The target is the minor tail protein from an unclassified Rimavirus.

Target sequence: MAYNETPSDWKVTMKKADKIALGYILSTAALSGIFIIKGYVQHRAAQKELQTEIDAKRHATATVLKMFLEDKIRTQEEFEREYQFAYMTYRYNR

Starting minibinder sequence: SEEEKKRIKKRLKEKLKIVDALLDYLIEQYKEKNNHGGSDKGYKKLIVKLSKKYERLEKKLAELL

Modelled complex:
Amino acid sequence: MAYNETPSDWKVTMKKADKIALGYILSTAALSGIFIIKGYVQHRAAQKELQTEIDAKRHATATVLKMFLEDKIRTQEEFEREYQFAYMTYRYNR
Amino acid sequence: SEEEKKRIKKRLKEKLKIVDALLDYLIEQYKEKNNHGGSDKGYKKLIVKLSKKYERLEKKLAELL
Repeated sequence: MAYNETPSDWKVTMKKADKIALGYILSTAALSGIFIIKGYVQHRAAQKELQTEIDAKRHATATVLKMFLEDKIRTQEEFEREYQFAYMTYRYNR
Repeated sequence: SEEEKKRIKKRLKEKLKIVDALLDYLIEQYKEKNNHGGSDKGYKKLIVKLSKKYERLEKKLAELL
């Protein structure tokens, strides 16, 4: 059995350097992947929040329109109160 | 009676404010629906209906002035 009496320092050093460089490349790629996933999750959350706001406004508008046509709202103050109530109920009590 | 006429004017002015606010909301939502490819026939019909109501209320108020 031929035993290598002295490990090749350049081979060990190059293998070590290759592992370090690969670790750096993988860490950089993993960090980039984390930032992309985080950005996508933040975008999805913001888009869901916007859709919830749109839906709440549509609900409030439909509610006060119906109440107005039924002659249940007669002043601007009543209109604003009923709109806000319908909006808040839909937005936060779902 | 002048008091009755004044009370009717006040109610007409309140109705005009409410219809104007409803039109603003419906027009905004009509624009949002067009941008997202939804059906807009209901909004357009409501906007026309409320616009006609606004005109009728304005005419009634003008008759009292």

Every structure and outcome here is a computed prediction, and none comes from a binding measurement.

The first trial, Y25Q+Q29H+K53L, is predicted to be severely damaging relative to the starting design. Before the swaps, binder Y25 rests against target T61, F79 and Y83, binder Q29 hydrogen-bonds to target T61 and the K57 backbone, and binder K53 leans on target F68. Afterwards, the binder has no reliable placement. Trading an aromatic ring for a polar amide beside the target's aromatics is a plausible cause, though the swaps cannot be judged separately. The starting design stays.

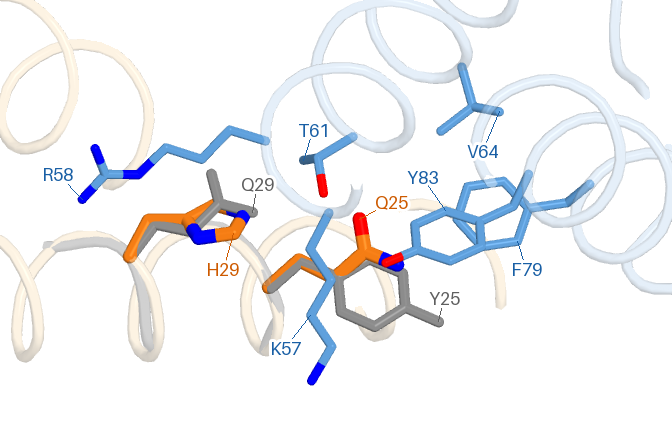
Q29H and Y25Q overlaid on the earlier pose near target K57, R58, T61, F79 and Y83, with old side chains gray, new ones orange and target residues blue. Each close-up shows one of several predicted models, with close polar atoms joined by dashes; the text goes by what most predictions agree on, which may be fewer bonds.

The second trial makes R11D+L50E, also predicted to be very damaging. Binder R11, on the first helix, forms a salt bridge with target D71, while binder L50, on the second, grazes target L65. The variant's position is too uncertain to show new contacts. It may suffer from placing one acid opposite another, from bringing a charge near a greasy leucine, or from both.

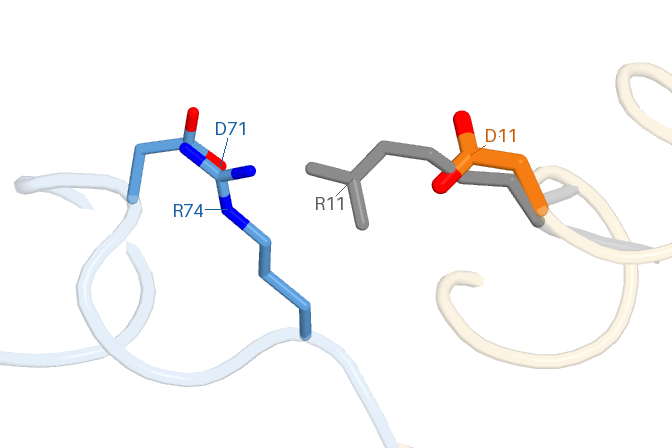
R11D overlaid on the earlier pose, beside target D71 and R74.

Next comes A21M+Y25I+Q29H, which is predicted to be advantageous. Binder A21 touches only target F79, whereas the longer methionine also reaches Q76. Binder I25 holds on to target T61 and F79 but gives up Y83. Binder H29 keeps the hydrogen bond to target T61 and lies against K57 and R58, without the old backbone bond. Elsewhere, binder K17 and L26 lose their packing.

Nonpolar side chains around target F79 may account for the gain, but no swap is isolated. Q29H, shared with the first trial, is evidently acceptable in this company. All three swaps are carried forward in the best design so far.

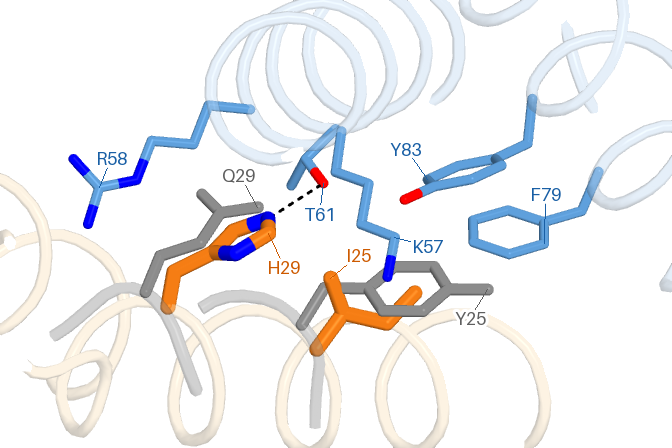
Q29H and Y25I with target K57, R58, T61, F79 and Y83.

On that background, L26Y+S39G+K53P is predicted to be highly damaging. Beforehand, binder L26 just brushes target T61, binder S39 sits in a loop without a lasting contact, and binder K53 meets target F68. No dependable complex emerges for the variant. Proline is a natural suspect because it breaks a helix's backbone hydrogen bonding, although the bulky tyrosine could contribute.

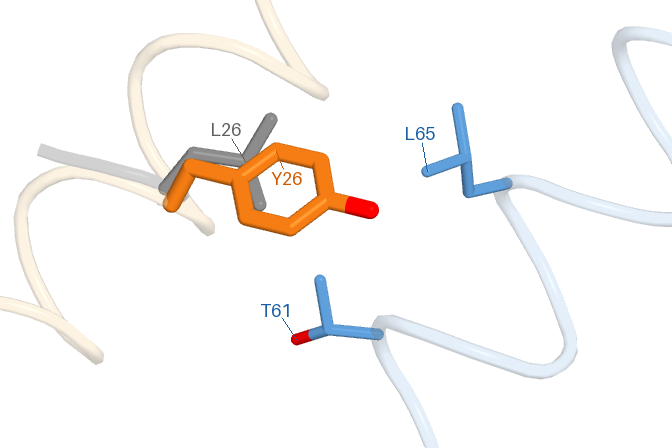
L26Y superimposed on the earlier pose, near target T61 and L65.

The fifth trial, I25L+K49L, is predicted to be advantageous. Leucine at binder position 25 keeps target T61 and F79 and recovers Y83. The binder shifts, and its L26 settles against target T61 again. Binder position 49 has no persistent target contact as either lysine or leucine. The contacts suggest that leucine's shape suits position 25 better than isoleucine's, but an indirect effect of K49L remains possible. Both swaps join the best design so far.

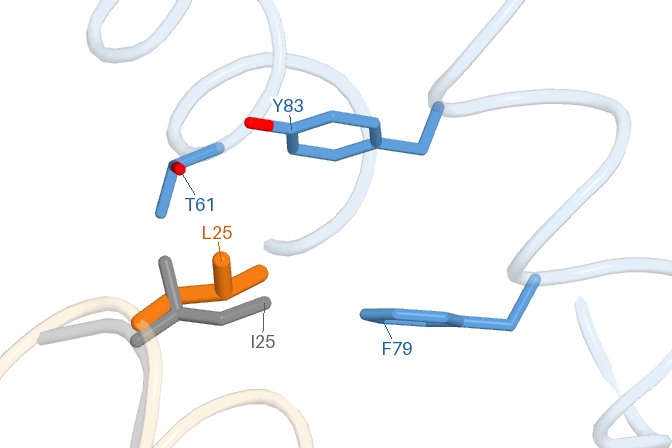
I25L among target T61, F79 and Y83.

With L26K+K53F, the predicted effect is severely damaging. Binder L26 and K53 lie against target T61 and F68, respectively, and once they are replaced the binder cannot be placed with confidence. Lysine at 26 may bury a charge where a nonpolar side chain used to fit, and a rigid ring at 53 may be hard to accommodate.

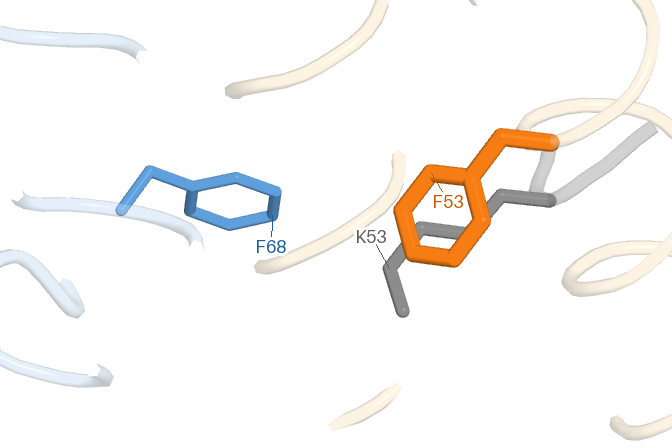
K53F beside target F68.

K53I+R56K is predicted to be tolerated, leaving things about level with the best design so far. Binder position 53 loses target F68 and only skims L69, while position 56 has no regular target partner before or after. Binder E14 also stops packing against target T75. These swaps are not kept, but they suggest that losing the K53 contact is not enough to explain the earlier setbacks.

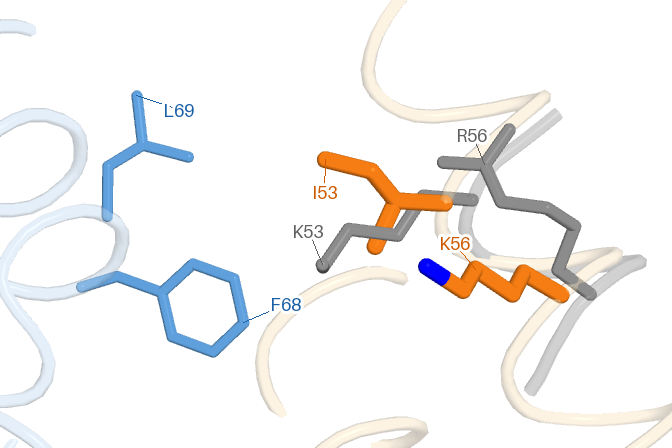
K53I and R56K with target F68 and L69.

The eighth trial, R11K+M21L, is likewise predicted to be tolerated, with no real change. Binder L21 touches target Q76 and F79 just as methionine does. The shorter lysine at binder position 11 loses both the salt bridge to target D71 and the close approach to positively charged R74, so a lost attraction may be offset by a lost repulsion. A salt bridge from binder E32 to target R58 disappears too. Neither bridge looks essential, and neither swap is adopted.

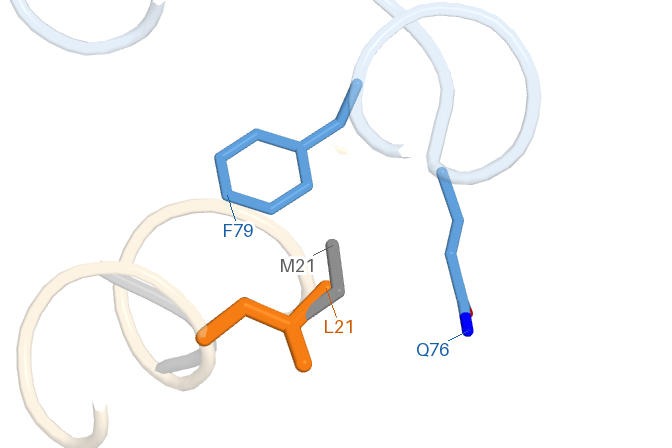
M21L next to target Q76 and F79.

For E14L+K15L+K53E, the prediction is strongly damaging. Binder E14 normally sits against target T75 and hydrogen-bonds to the Q76 backbone. Binder K53 contacts target F68, which binder K15 only grazes. The variant has no trustworthy pose to inspect. A leucine side chain cannot make that hydrogen bond, and glutamate may be a poor neighbour for an aromatic face, but the cause is unresolved.

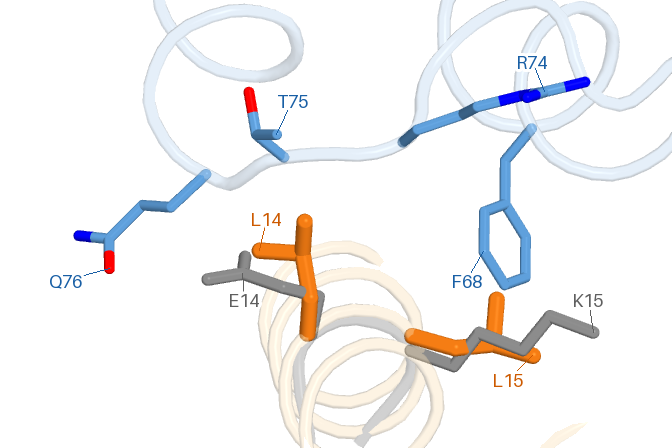
E14L and K15L laid over the earlier pose, with target F68, R74, T75 and Q76.

The tenth trial pairs E14D+E32I and is predicted to be tolerated, with about the same result as the best design so far. The shorter binder D14 loses the backbone hydrogen bond to target Q76 and scarcely reaches R74 and T75. Binder I32 exchanges the salt bridge with target R58 for nonpolar contact with I54, and binder L26 slips off target T61. Either these losses matter little or the new packing compensates. The swaps are left behind.

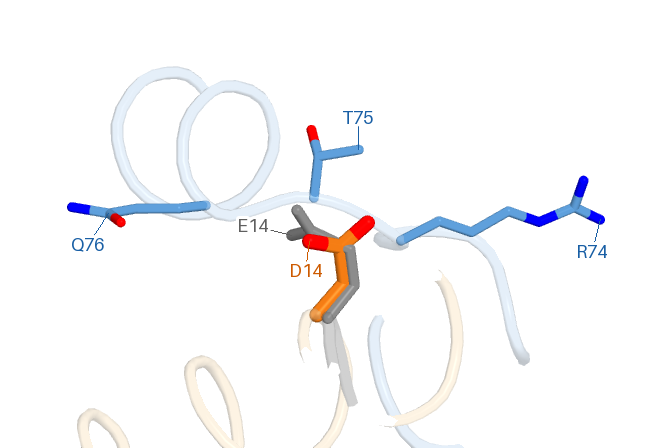
E14D alongside target R74, T75 and Q76.

L22F+K53I is predicted to be very damaging. Binder L22 nestles among target L65, F68 and F79, and phenylalanine keeps these neighbours while adding V64. Meanwhile, binder I53 loses target F68 and binder L26 loses target T61. Since K53I is tolerated alongside R56K, suspicion falls on L22F. The larger ring may wedge the helices apart in a spot that leucine already fills, so touching more of the target need not mean fitting it better.

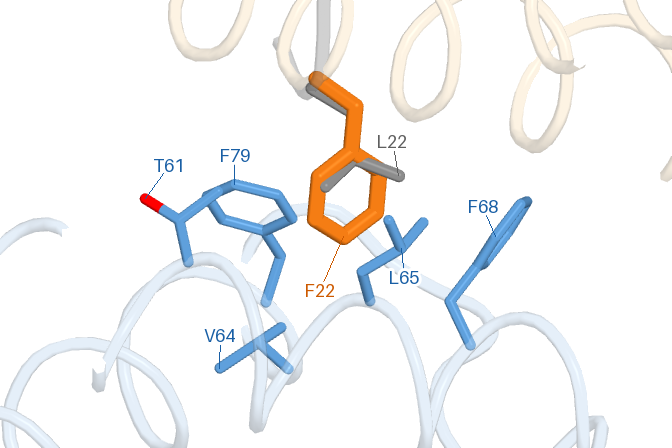
L22F amid target T61, V64, L65, F68 and F79.

The twelfth trial combines R11Q+I18T+E32K, with a heavily damaging predicted effect. Binder I18 is surrounded by target F68, I73, R74, T75 and F79, while binder R11 and E32 pair with target D71 and R58. No convincing arrangement survives the swaps. Both salt bridges have been lost before without harm, so likelier causes are the small, polar threonine in a largely nonpolar site or the new lysine repelling target R58.

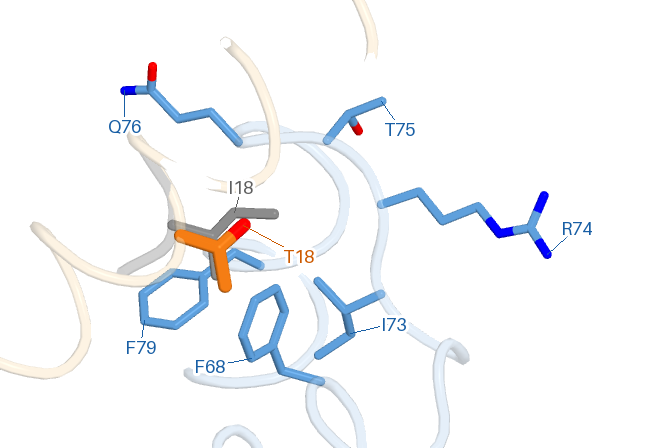
I18T overlaid on the earlier pose, among target F68, I73, R74, T75 and F79.

K15R+K33A+K44S is predicted to be tolerated and essentially neutral. Where binder K15 only brushes target F68, arginine lies against it and forms a salt bridge with target D71. Alanine at binder position 33 removes a positive charge near target R58, along with most of the packing there. Binder position 44 makes no lasting contact either way. The new contacts look attractive and do not explain the lack of gain. The best design so far is unchanged.

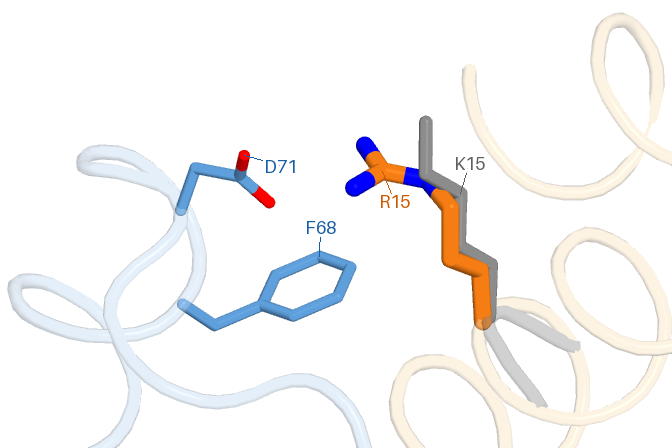
K15R with target F68 and D71.

In the fourteenth trial, I18P+L22I is predicted to be severely damaging. Both original binder residues press against target F68 and F79, and the variant's placement becomes unreliable. Proline probably distorts the first helix while removing much of the packing at 18. Isoleucine branches closer to the backbone than leucine and may also fit poorly at 22.

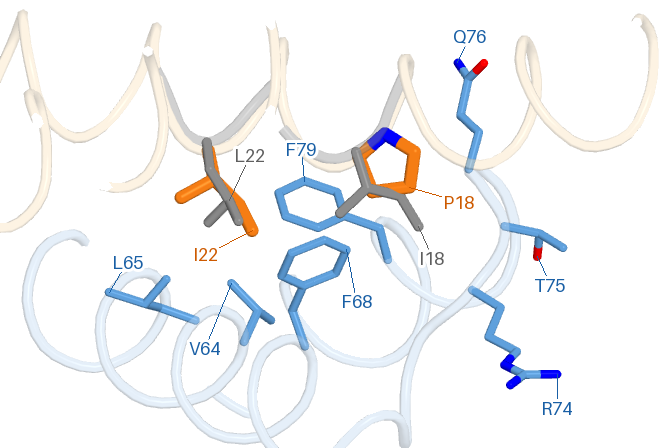
I18P and L22I near target L65, F68, R74, T75 and F79.

R11Q+E14F comes out as highly damaging in the prediction. Binder Q11 lets go of target D71 and R74. Binder F14 loses the hydrogen bond to the target's Q76 backbone and lies along its loop at I73, R74 and T75. The binder moves: its K15 gains target F68, but its I18 loses target R74 and T75, and its L25 loses target F79. The new ring may be claiming the loop at the expense of more useful packing.

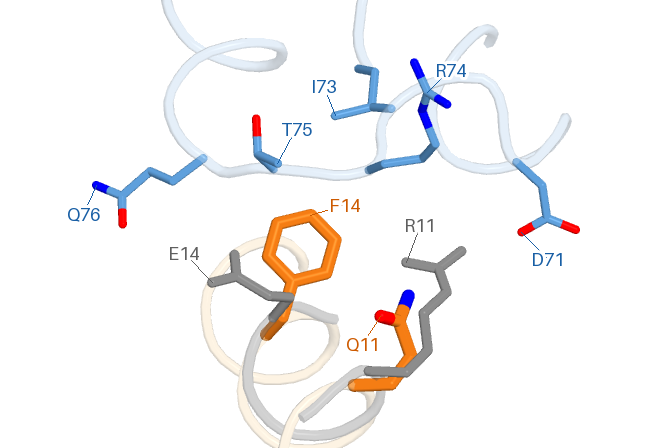
E14F and R11Q with target D71, I73, R74, T75 and Q76.

The sixteenth trial, I18V+H29F, is predicted to be strongly damaging. The smaller binder V18 keeps its other neighbours but loses target R74. Binder F29 still lies against target K57, R58 and T61, yet cannot hydrogen-bond to T61. Binder L22 gains target V64, while binder R11 loses its salt bridge and L26 its packing. An underfilled site at 18, a missing polar bond at 29, or both could be responsible.

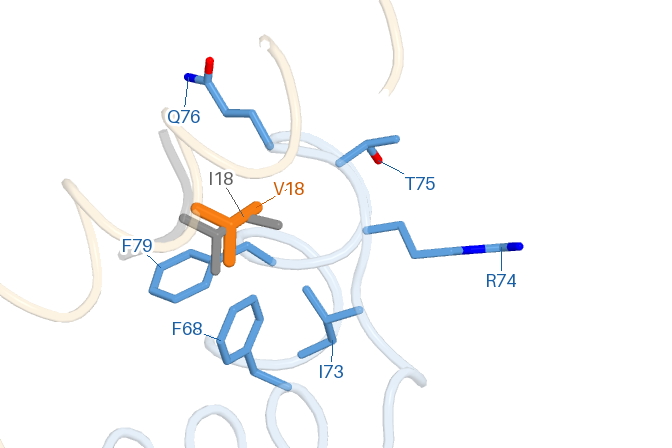
I18V beside target F68, I73, R74, T75 and F79.

For R11W+I18W+L22M, the predicted outcome is again very damaging. The swaps remove the binder's salt bridge to target D71 and alter its I18 and L22, which share target F68 and F79. The resulting complex is too uncertain to interpret. Tryptophan may simply be too large for the space at 18, although the other swaps cannot be cleared.

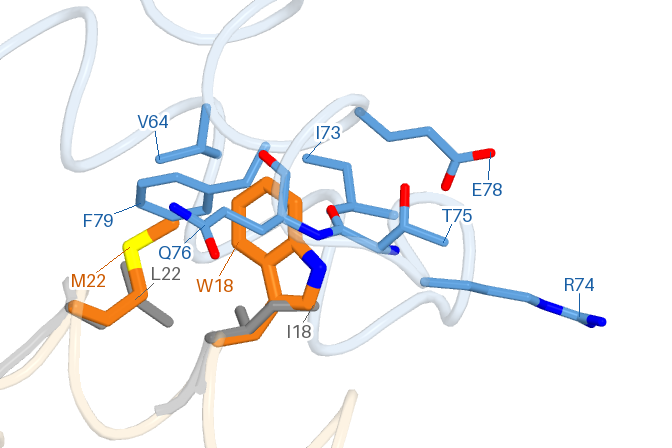
I18W and L22M superimposed on the earlier pose, near target V64, I73, R74, T75 and F79.

The best design overall comes from the fifth trial. It carries A21M+Y25L+Q29H+K49L relative to the start, is predicted to be far better than the starting design, and has a confidently modelled interface.

Final sequence: SEEEKKRIKKRLKEKLKIVDMLLDLLIEHYKEKNNHGGSDKGYKKLIVLLSKKYERLEKKLAELL

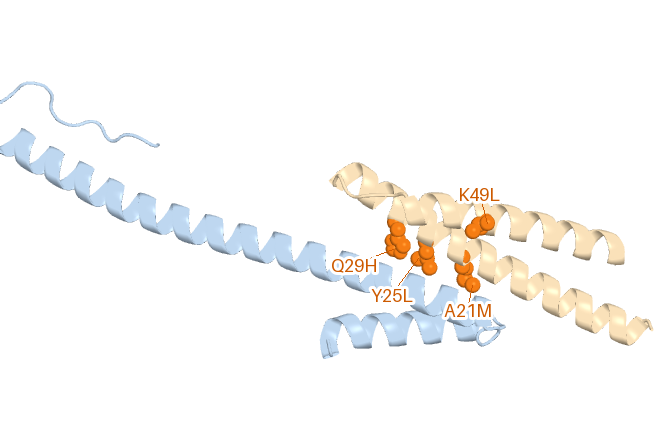
The whole final complex, with the target pale blue, the binder pale orange and side chains that differ from the start as orange spheres.

Against this target, the predictions favor a helix with a stripe of medium-sized nonpolar side chains covering target L65, F68, F79 and Y83. Binder I18 and L22 form its centre. Every trial that changes either fares far worse, though always with another swap present. Beside them, binder position 21 accepts methionine or leucine against target Q76 and F79, and leucine at 25 spans target T61, F79 and Y83. Binder V19 and L26, with L46 and L50 from the second helix, complete the packing.

Around that stripe, the predictions favor histidine at binder position 29, which can both pack and hydrogen-bond to target T61, and glutamate or aspartate at 14, facing the target's loop. Binder Y43 adds a hydrogen bond to target R58. The salt bridges to target D71 and R58 and the contact made by binder K53 appear more negotiable.

The swaps to avoid, judging from the combinations tried, are prolines within either helix, large aromatics at binder positions 14, 18 and 22, a smaller side chain at 18, and polar or charged replacements in the nonpolar face.